Designing a minibinder for a helical surface of an HxlR family regulator

How do you grip a patch of leucine, methionine, tryptophan and alanine that has charged residues scattered around it? Nonpolar side chains offer surface to bury but little directional guidance, so a binder has to find one well-defined fit among many loose ones. That is the problem at this largely helical site on an HxlR family transcriptional regulator from Actinomycetes.

The target sequence is: MSDARHADCPAREVLDHLTGRWAVLVLGVLRSRAHRYHELRAEVDGISDKMLSHTLRVLTGDGLLDRVVTAASPPEVTYSLTDLGRGASAALQPMLDWIRDHAEEITSAGRKKPDGVTRGARPTIGR

The starting design, a 65-residue minibinder, is: SPLTPEELAEADRILRRAAEKGPESFGEAMRELLRYAEEQGKTSIEAMFELFALLLEWFVRHFLQ

Predicted complex (target, then binder):
């Protein structure tokens, strides 16, 4: 019997794609409407062209996005969610909502603040 | 704290019903899981991400492979 952790686990590969930071953000942006490449780059702060191109290719290959080239002049490429992409985005939305609602708690529990955002929770040098 | 076997069994039932309905049901399923976890007092960050991972694994395995 093959080991699901190895060659017979394409589902795990797709799961890895879905849970990537950039994939989550791209699926979220596309929930509202189709986007052109440059619109996505503008909406997903901090993403590089390399990472956006990779993310779009992977999600399209997984069947979560449609990539459409219009017959416009010049031709434009747009990305939109497939039915499965909408399902994935819908599943992720309550998770993202929960994370947003608890962001300060999560950040405080797990990491240092770069600029001491809540360092005043204990006496600081200046105070 | 981690979910108990009974809590995992209930999560499994919720996700099985959602899988029978289709991918669009997984948003509602996630909300149901969150409500259930809150009722059981399992609102730690660790418990929540465990539920997230479980739901996504179900979704991928049922609809994407």
């Amino acid at each position: 019997m093959s080991d699901a952790r190895h060659a017979d686990c394409p589902a795990r590969e797709v799961l890895d794609h879905l849970t990537g930071r950039w994939a989550v953000l791209v699926l979220g942006v596309l929930r509202s409407r189709a986007h052109r490449y440059h619109e996505l780059r503008a909406e997903v702060d901090g993403i590089s062209d390399k990472m956006l191109s990779h993310t779009l290719r992977v999600l399209t290959g997984d069947g979560l996005l449609d990539r459409v080239v219009t017959a416009a002049s010049p031709p434009e490429v747009t990305y939109s969610l497939t039915d499965l992409g909408r399902g994935a985005s819908a599943a992720l939305q309550p998770m993202l909502d929960w994370i947003r609602d608890h962001a300060e708690e999560i950040t405080s529990a797990g990491r240092k603040k770069p600029d001491g955002v809540t360092r005043g929770a204990r006496p600081t040098i200046g105070r | 704290s981690p979910l108990t076997p009974e809590e995992l069994a209930e999560a499994d039932r919720i996700l099985r019903r959602a899988a029978e309905k289709g991918p669009e049901s997984f948003g509602e399923a996630m909300r149901e899981l969150l409500r259930y976890a809150e009722e059981q007092g399992k609102t730690s960050i660790e418990a929540m991400f465990e539920l997230f991972a479980l739901l996504l694994e179900w979704f991928v395995r049922h609809f994407l492979q």

However plausible they look, the structures and binding effects described here are all computed, not measured. Each candidate is made from the running best and compared with it, beginning with the starting design.

1. Changing binder valine 60 to methionine, in helix 3, is predicted to be damaging. Val60 rests against target Ala11 and Val14, whereas the methionine version cannot be placed on the target with confidence. A short, branched side chain may suit this spot better than a long, flexible one. Valine stays.

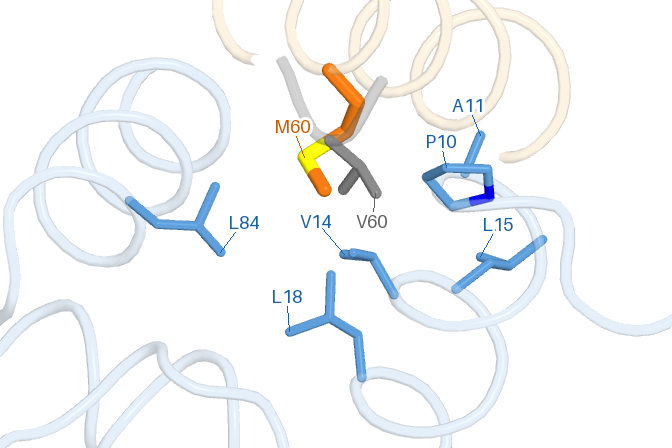
Valine 60 to methionine, with the old side chain gray, the new one orange, and target residues including Ala11, Val14 and Leu15 blue. Throughout, dashed lines are the polar contacts of just the one model drawn; the discussion ignores those that don't recur across predictions.

2. This candidate combines glycine 27 to alanine, in helix 2, with valine 60 to arginine, and predicted binding is weaker. Binder Gly27 only grazes target Ala90, Ala91 and Pro94, and the new sequence yields no reliable complex. An added methyl could crowd that helix, or arginine could be too long and polar for valine's place. Either may be responsible, and neither is kept.

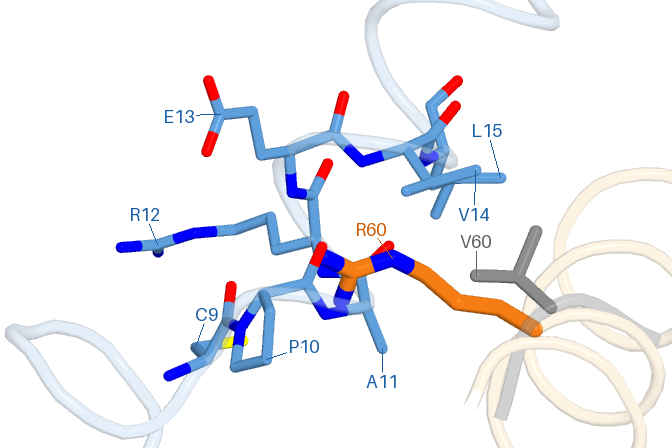
Valine 60 to arginine, laid onto the earlier design's pose near target Ala11, Arg12, Glu13 and Val14.

3. With isoleucine 45 to leucine, in helix 3, the modelled interaction gets weaker. Binder Ile45 contacts target Ile106, and with leucine the binder's placement becomes uncertain. The two side chains are isomers, so the position of the branch probably matters here. Isoleucine is retained.

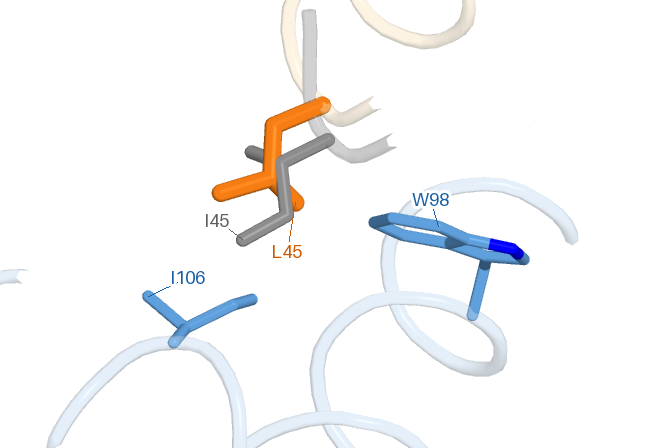
Isoleucine 45 to leucine, beside target Trp98 and Ile106.

4. Phenylalanine 52 to leucine, also in helix 3, reduces predicted binding. The ring lies against target Met95, Trp98 and Ile99, and without it no convincing bound arrangement emerges. In this sequence, the smaller side chain may leave too little of that nonpolar patch covered. The starting design remains the running best.

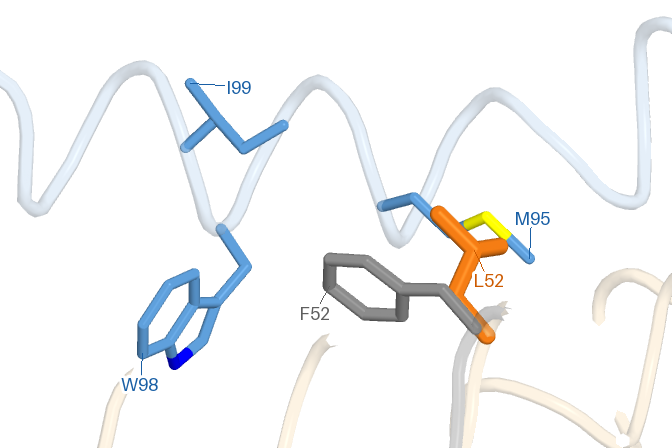
Phenylalanine 52 to leucine, superimposed on the earlier design's pose with target Met95, Trp98 and Ile99.

5. Glutamate 24 to tryptophan, in helix 2, is predicted to be damaging. Binder Glu24 has no consistent partner on the target at this stage, yet the candidate lacks a dependable binding mode. The contacts do not explain this result, and the substitution is dropped.

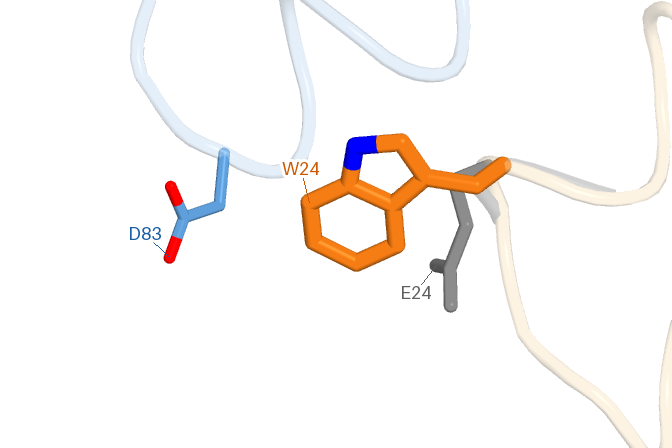
Glutamate 24 to tryptophan, laid onto the earlier design's pose near target Asp83.

6. Leucine 34 to methionine, in helix 2, is predicted to be advantageous. Binder Leu34 only brushes target Pro94, while Met34 settles against both Pro94 and Trp98. Its unbranched chain can reach farther, and its polarizable sulfur is a good neighbour for an aromatic ring, which may account for the gain. This candidate becomes the running best.

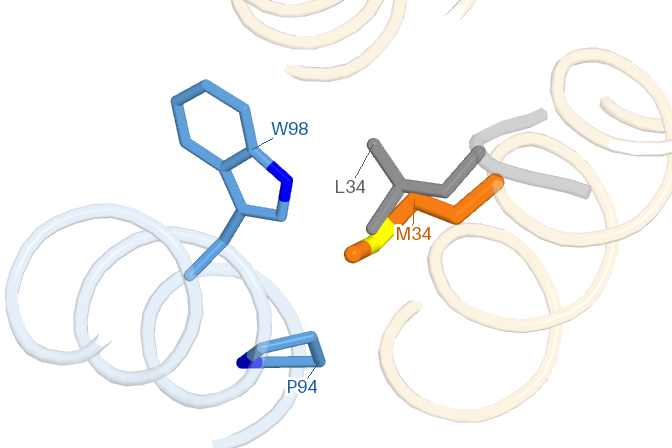
Leucine 34 to methionine, with target Pro94 and Trp98.

7. For phenylalanine 63 to tyrosine, at the end of helix 3, predicted binding is reduced. Both rings lean on target Leu84, so the contacts give no clear reason. In this arrangement the hydroxyl may lose some contact with water without finding a partner. The running best is unchanged.

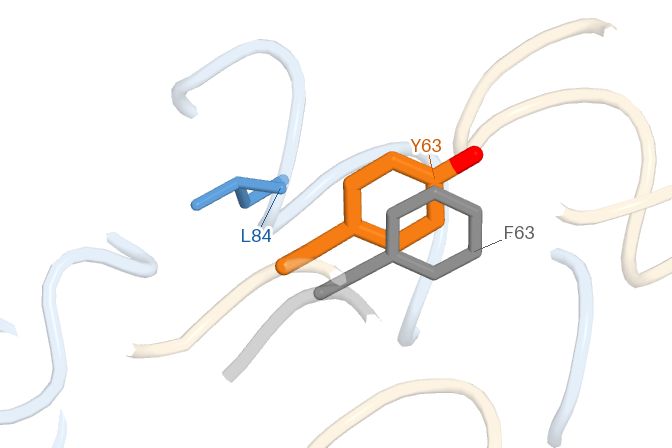
Phenylalanine 63 to tyrosine, next to target Leu84.

8. Phenylalanine 52 to leucine is now tried with binder Met34 present, and predicted binding is stronger. Leu52 keeps the contact with target Met95 and trades Trp98 and Ile99 for Leu92. Binder Met48 also gains target Met95, while binder Phe26 and Phe49 lose target Ala91 and Ile99, respectively. Only Met34 distinguishes this sequence from candidate 4. Perhaps, with methionine helping to cover Trp98, position 52 is free to take a smaller side chain that fits beside Leu92. A substitution's value can evidently reverse with its surroundings. Leu52 is carried forward.

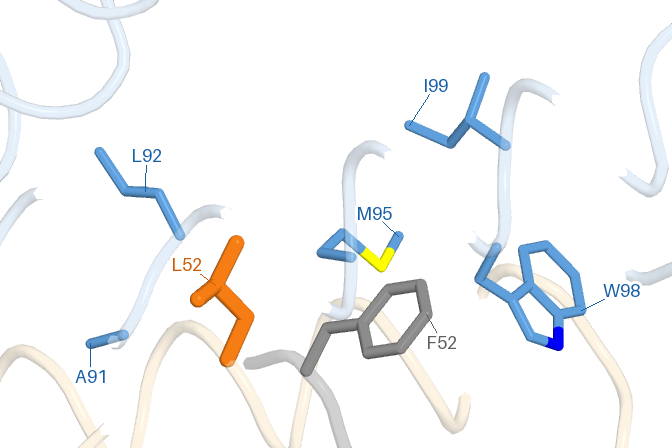
Phenylalanine 52 to leucine, among target Ala91, Leu92, Met95, Trp98 and Ile99.

9. Isoleucine 45 to valine makes the modelled interaction weaker. In the running best, binder Ile45 spans target Trp98 and Ile106, but valine reaches only Trp98. Valine has the same branching and one carbon fewer, which suggests that length counts as well as shape. Ile45 stays.

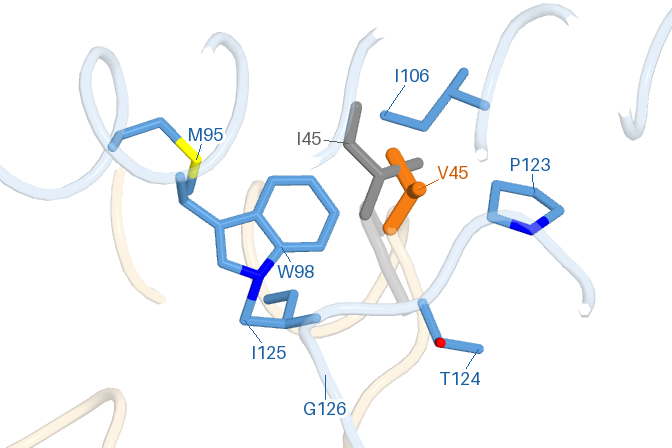
Isoleucine 45 to valine, with target Met95, Trp98, Ile106 and the stretch from Pro123 to Gly126.

10. Glutamate 50 to isoleucine, in helix 3, comes together with leucine 64 to glutamate, in the binder's tail, and predicted binding is much weaker. Binder Glu50 makes no lasting contact, whereas binder Leu64 sits against the target's Leu64 and Leu84. The candidate cannot be positioned reliably. Putting a carboxylate between leucines is a plausible cause, though neither substitution is tested alone. Both are discarded.

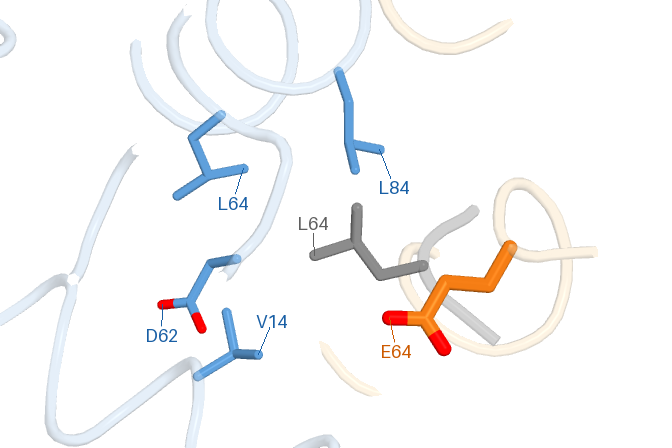
Binder leucine 64 to glutamate, near target Val14, Asp62, Leu64 and Leu84.

11. Glutamine 65 to proline, at the binder's C terminus, is predicted to be damaging. Neither residue holds a steady contact with the target in this comparison, but binder Leu56 loses touch with target Leu92. Proline restricts the backbone and might disturb how the preceding helix sits, which would make the effect indirect. Glutamine is kept.

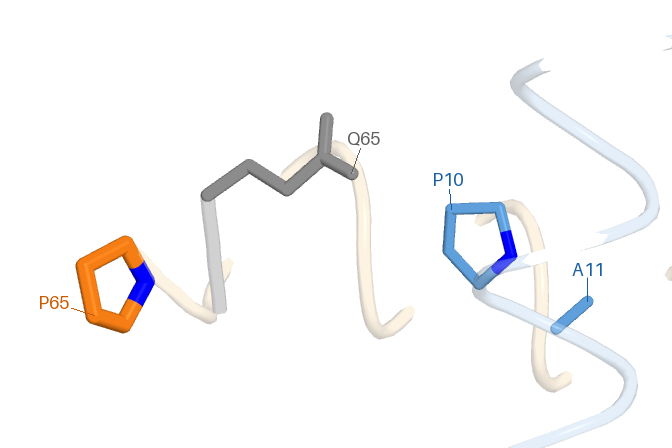
Glutamine 65 to proline, with target Pro10 and Ala11.

12. With glutamate 57 to serine, in helix 3, predicted binding is reduced. Binder Glu57 just skims target Leu15, and serine has no persistent contact. So faint a contact says little, and serine's lower tendency to form a helix may also contribute. Glu57 remains.

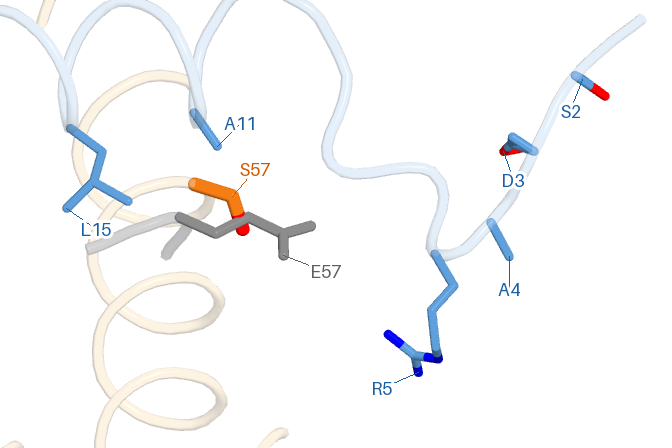
Glutamate 57 to serine, near target Ser2 through Arg5, Ala11 and Leu15.

13. With alanine 53 to leucine, in helix 3, predicted binding is improved. Binder Ala53 lightly touches target Leu15, and Leu53 is similarly marginal against target Thr19. Elsewhere, binder Gln65 picks up target Ala11. The direct contacts hardly explain the gain, although the larger side chain may adjust how the helix lies. Leu53 joins Met34 and Leu52 in the running best.

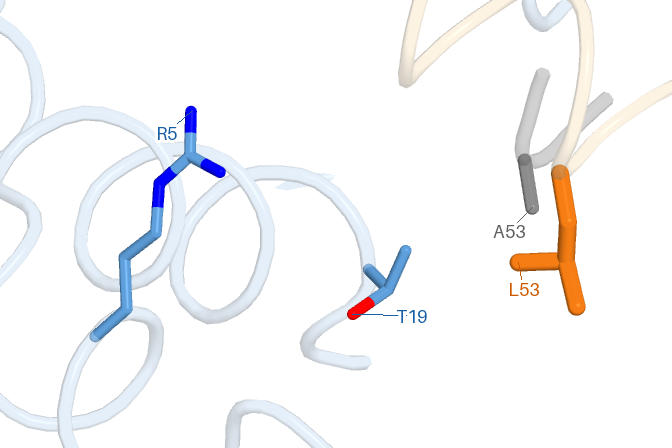
Alanine 53 to leucine, with target Arg5 and Thr19.

14. This candidate pairs phenylalanine 59 to glutamine with phenylalanine 63 to tyrosine, both in helix 3, and the modelled interaction gets stronger. Binder Phe59 covers target Leu84, Gly87 and Ala88. Gln59 stays against Gly87 and hydrogen bonds to the backbone of Gly87 and Ala88, where a glycine and a small side chain plausibly leave the main chain accessible. Binder Tyr63 keeps target Leu84 and adds Asp83. The whole binder also shifts. Its Pro23 moves from target Leu84 to Asp83 and Arg86, and its Glu24 forms a salt bridge with target Arg31, while its Leu56 and Val60 let go of target Leu92 and Ala11, respectively. Candidate 7 makes it tempting to credit the glutamine, but that test of tyrosine has a different background, and glutamine is never tried alone. The gain belongs to the pair, and both are carried forward.

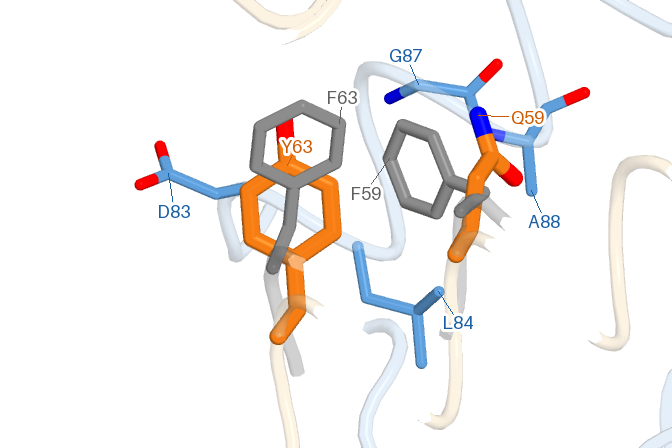
Phenylalanine 59 to glutamine and phenylalanine 63 to tyrosine, with target Asp83, Leu84, Gly87 and Ala88.

15. Methionine 48 to alanine, in helix 3, weakens predicted binding. Binder Met48 lies across target Met95 and Trp98, and alanine retains only Met95. A lone methyl group is probably too short to help bury the tryptophan ring. Methionine is retained.

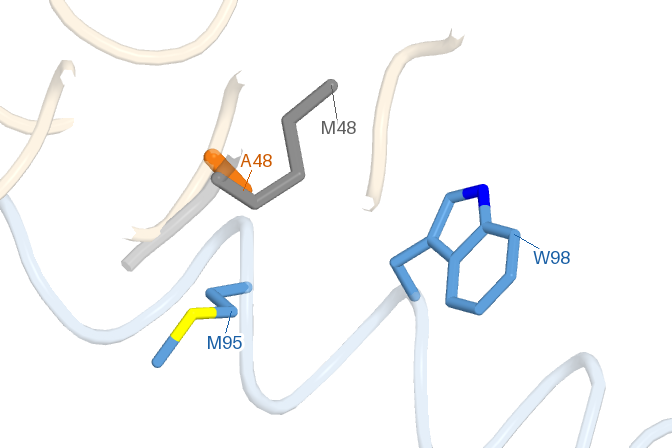
Methionine 48 to alanine, beside target Met95 and Trp98.

16. Combining isoleucine 45 to leucine with methionine 48 to alanine is predicted to be severely damaging. Both original binder residues contact target Trp98, and with both replaced there is no trustworthy model of the complex. The drop is larger than with Ala48 alone, suggesting that leucine adds its own penalty, in line with candidate 3. Neither is adopted.

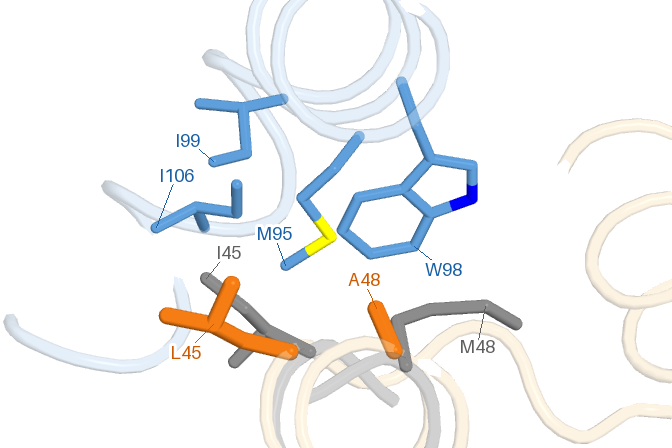
Isoleucine 45 to leucine and methionine 48 to alanine, with target Met95, Trp98, Ile99 and Ile106.

17. For leucine 56 to asparagine, in helix 3, predicted binding is greatly reduced. Binder Leu56 nestles among target Leu15, Leu18 and Ala88, linking two parts of the site, and the asparagine version finds no well-supported position. Asparagine is roughly similar in shape, so the likely trouble is a polar amide in surroundings that offer it little hydrogen bonding. Leucine stays.

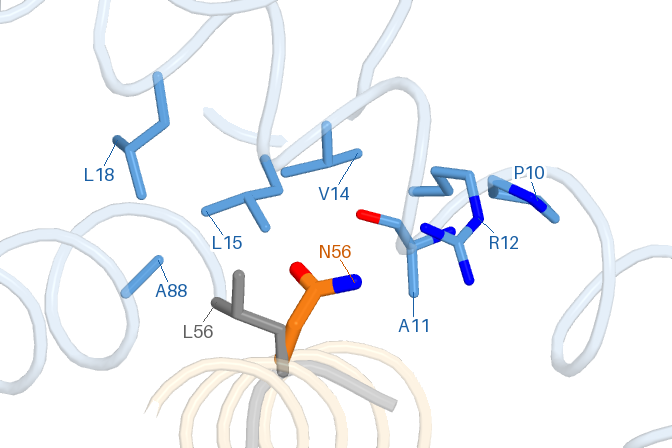
Leucine 56 to asparagine, overlaid on the earlier design's pose with target residues including Leu15, Leu18 and Ala88.

18. Isoleucine 45 to serine makes the modelled interaction far weaker. Binder Ile45 rests on target Trp98, and with serine the bound arrangement is uncertain. Serine gives up both bulk and nonpolar character, which may be why it costs more than leucine or valine does alone in earlier backgrounds. The running best keeps isoleucine.

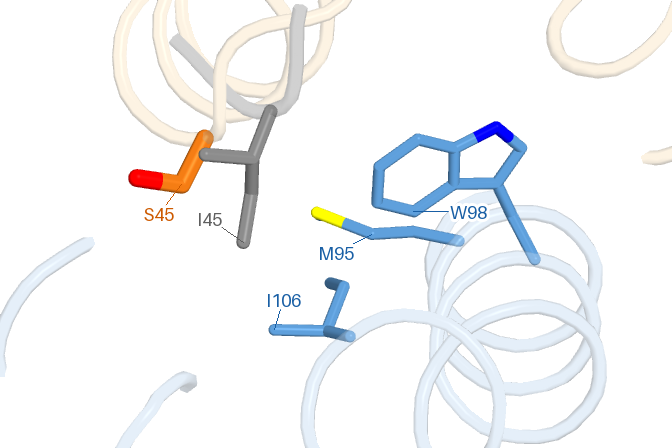
Isoleucine 45 to serine, near target Met95, Trp98 and Ile106.

19. Leucine 53 to isoleucine is predicted to be tolerated, with binding about unchanged. In the shifted arrangement, binder Leu53 contacts target Ala11, Arg12 and Leu15, and isoleucine keeps Arg12 and Leu15. Branching seems to matter less here than at position 45. With no clear gain, Leu53 stays.

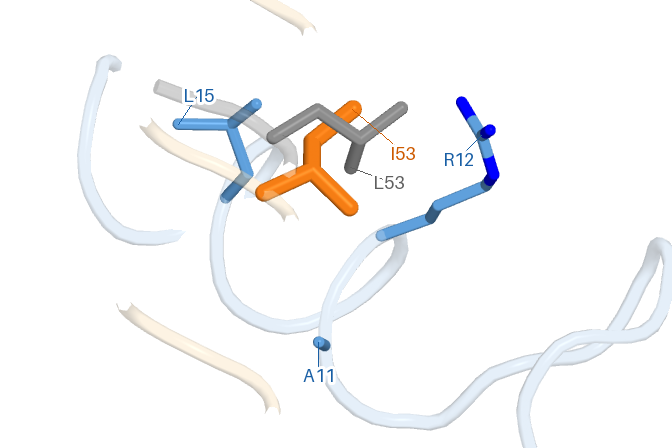
Leucine 53 to isoleucine, with target Ala11, Arg12 and Leu15.

The best design overall is candidate 14, which has a confidently modelled interface and far stronger predicted binding than the start. It carries leucine 34 to methionine, phenylalanine 52 to leucine, alanine 53 to leucine, phenylalanine 59 to glutamine and phenylalanine 63 to tyrosine.

Its sequence is: SPLTPEELAEADRILRRAAEKGPESFGEAMRELMRYAEEQGKTSIEAMFELLLLLLEWQVRHYLQ

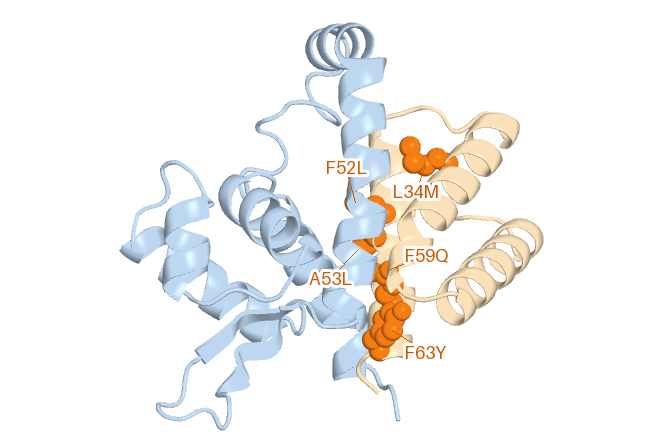
The whole final complex, with the target pale blue, the binder pale orange and the side chains that differ from the start as orange spheres.

So what does this target want from a binder? The predictions favor a closely fitted nonpolar core. Binder Met34, Ile45 and Met48 gather around target Trp98, where reach and shape both appear to matter, and isoleucine outperforms every alternative tried at 45. Binder Leu52 and Leu56 cover the neighbouring surface formed by target Leu15, Leu18, Ala88, Ala91, Leu92 and Met95, although leucine is favored at 52 only once Met34 is present. Position 53 accepts leucine or isoleucine, and binder Val60 and Leu64 provide nonpolar cover for target Leu84.

Around that core, the predictions favor polar groups that have partners. Binder Gln59 bonds to the target backbone at Gly87 and Ala88, while binder Tyr63 lies against target Asp83 and Leu84, and the two are supported only as a pair. The final model also has salt bridges from binder Glu24 to target Arg31 and Arg86 and from binder Arg31 to target Asp97, plus a hydrogen bond from binder Glu38 to target Trp98, though none is tested separately in that arrangement.

The largest predicted losses come from putting polar residues at binder positions 45 or 56, from combining Leu45 with Ala48, and from combining Ile50 with Glu64. The predictions also argue against shortening 45 or 48, long side chains at 60, tryptophan at 24, serine at 57 and proline at 65. Each of these preferences comes from a particular sequence, so a rejected substitution can be worth another try after its neighbours change.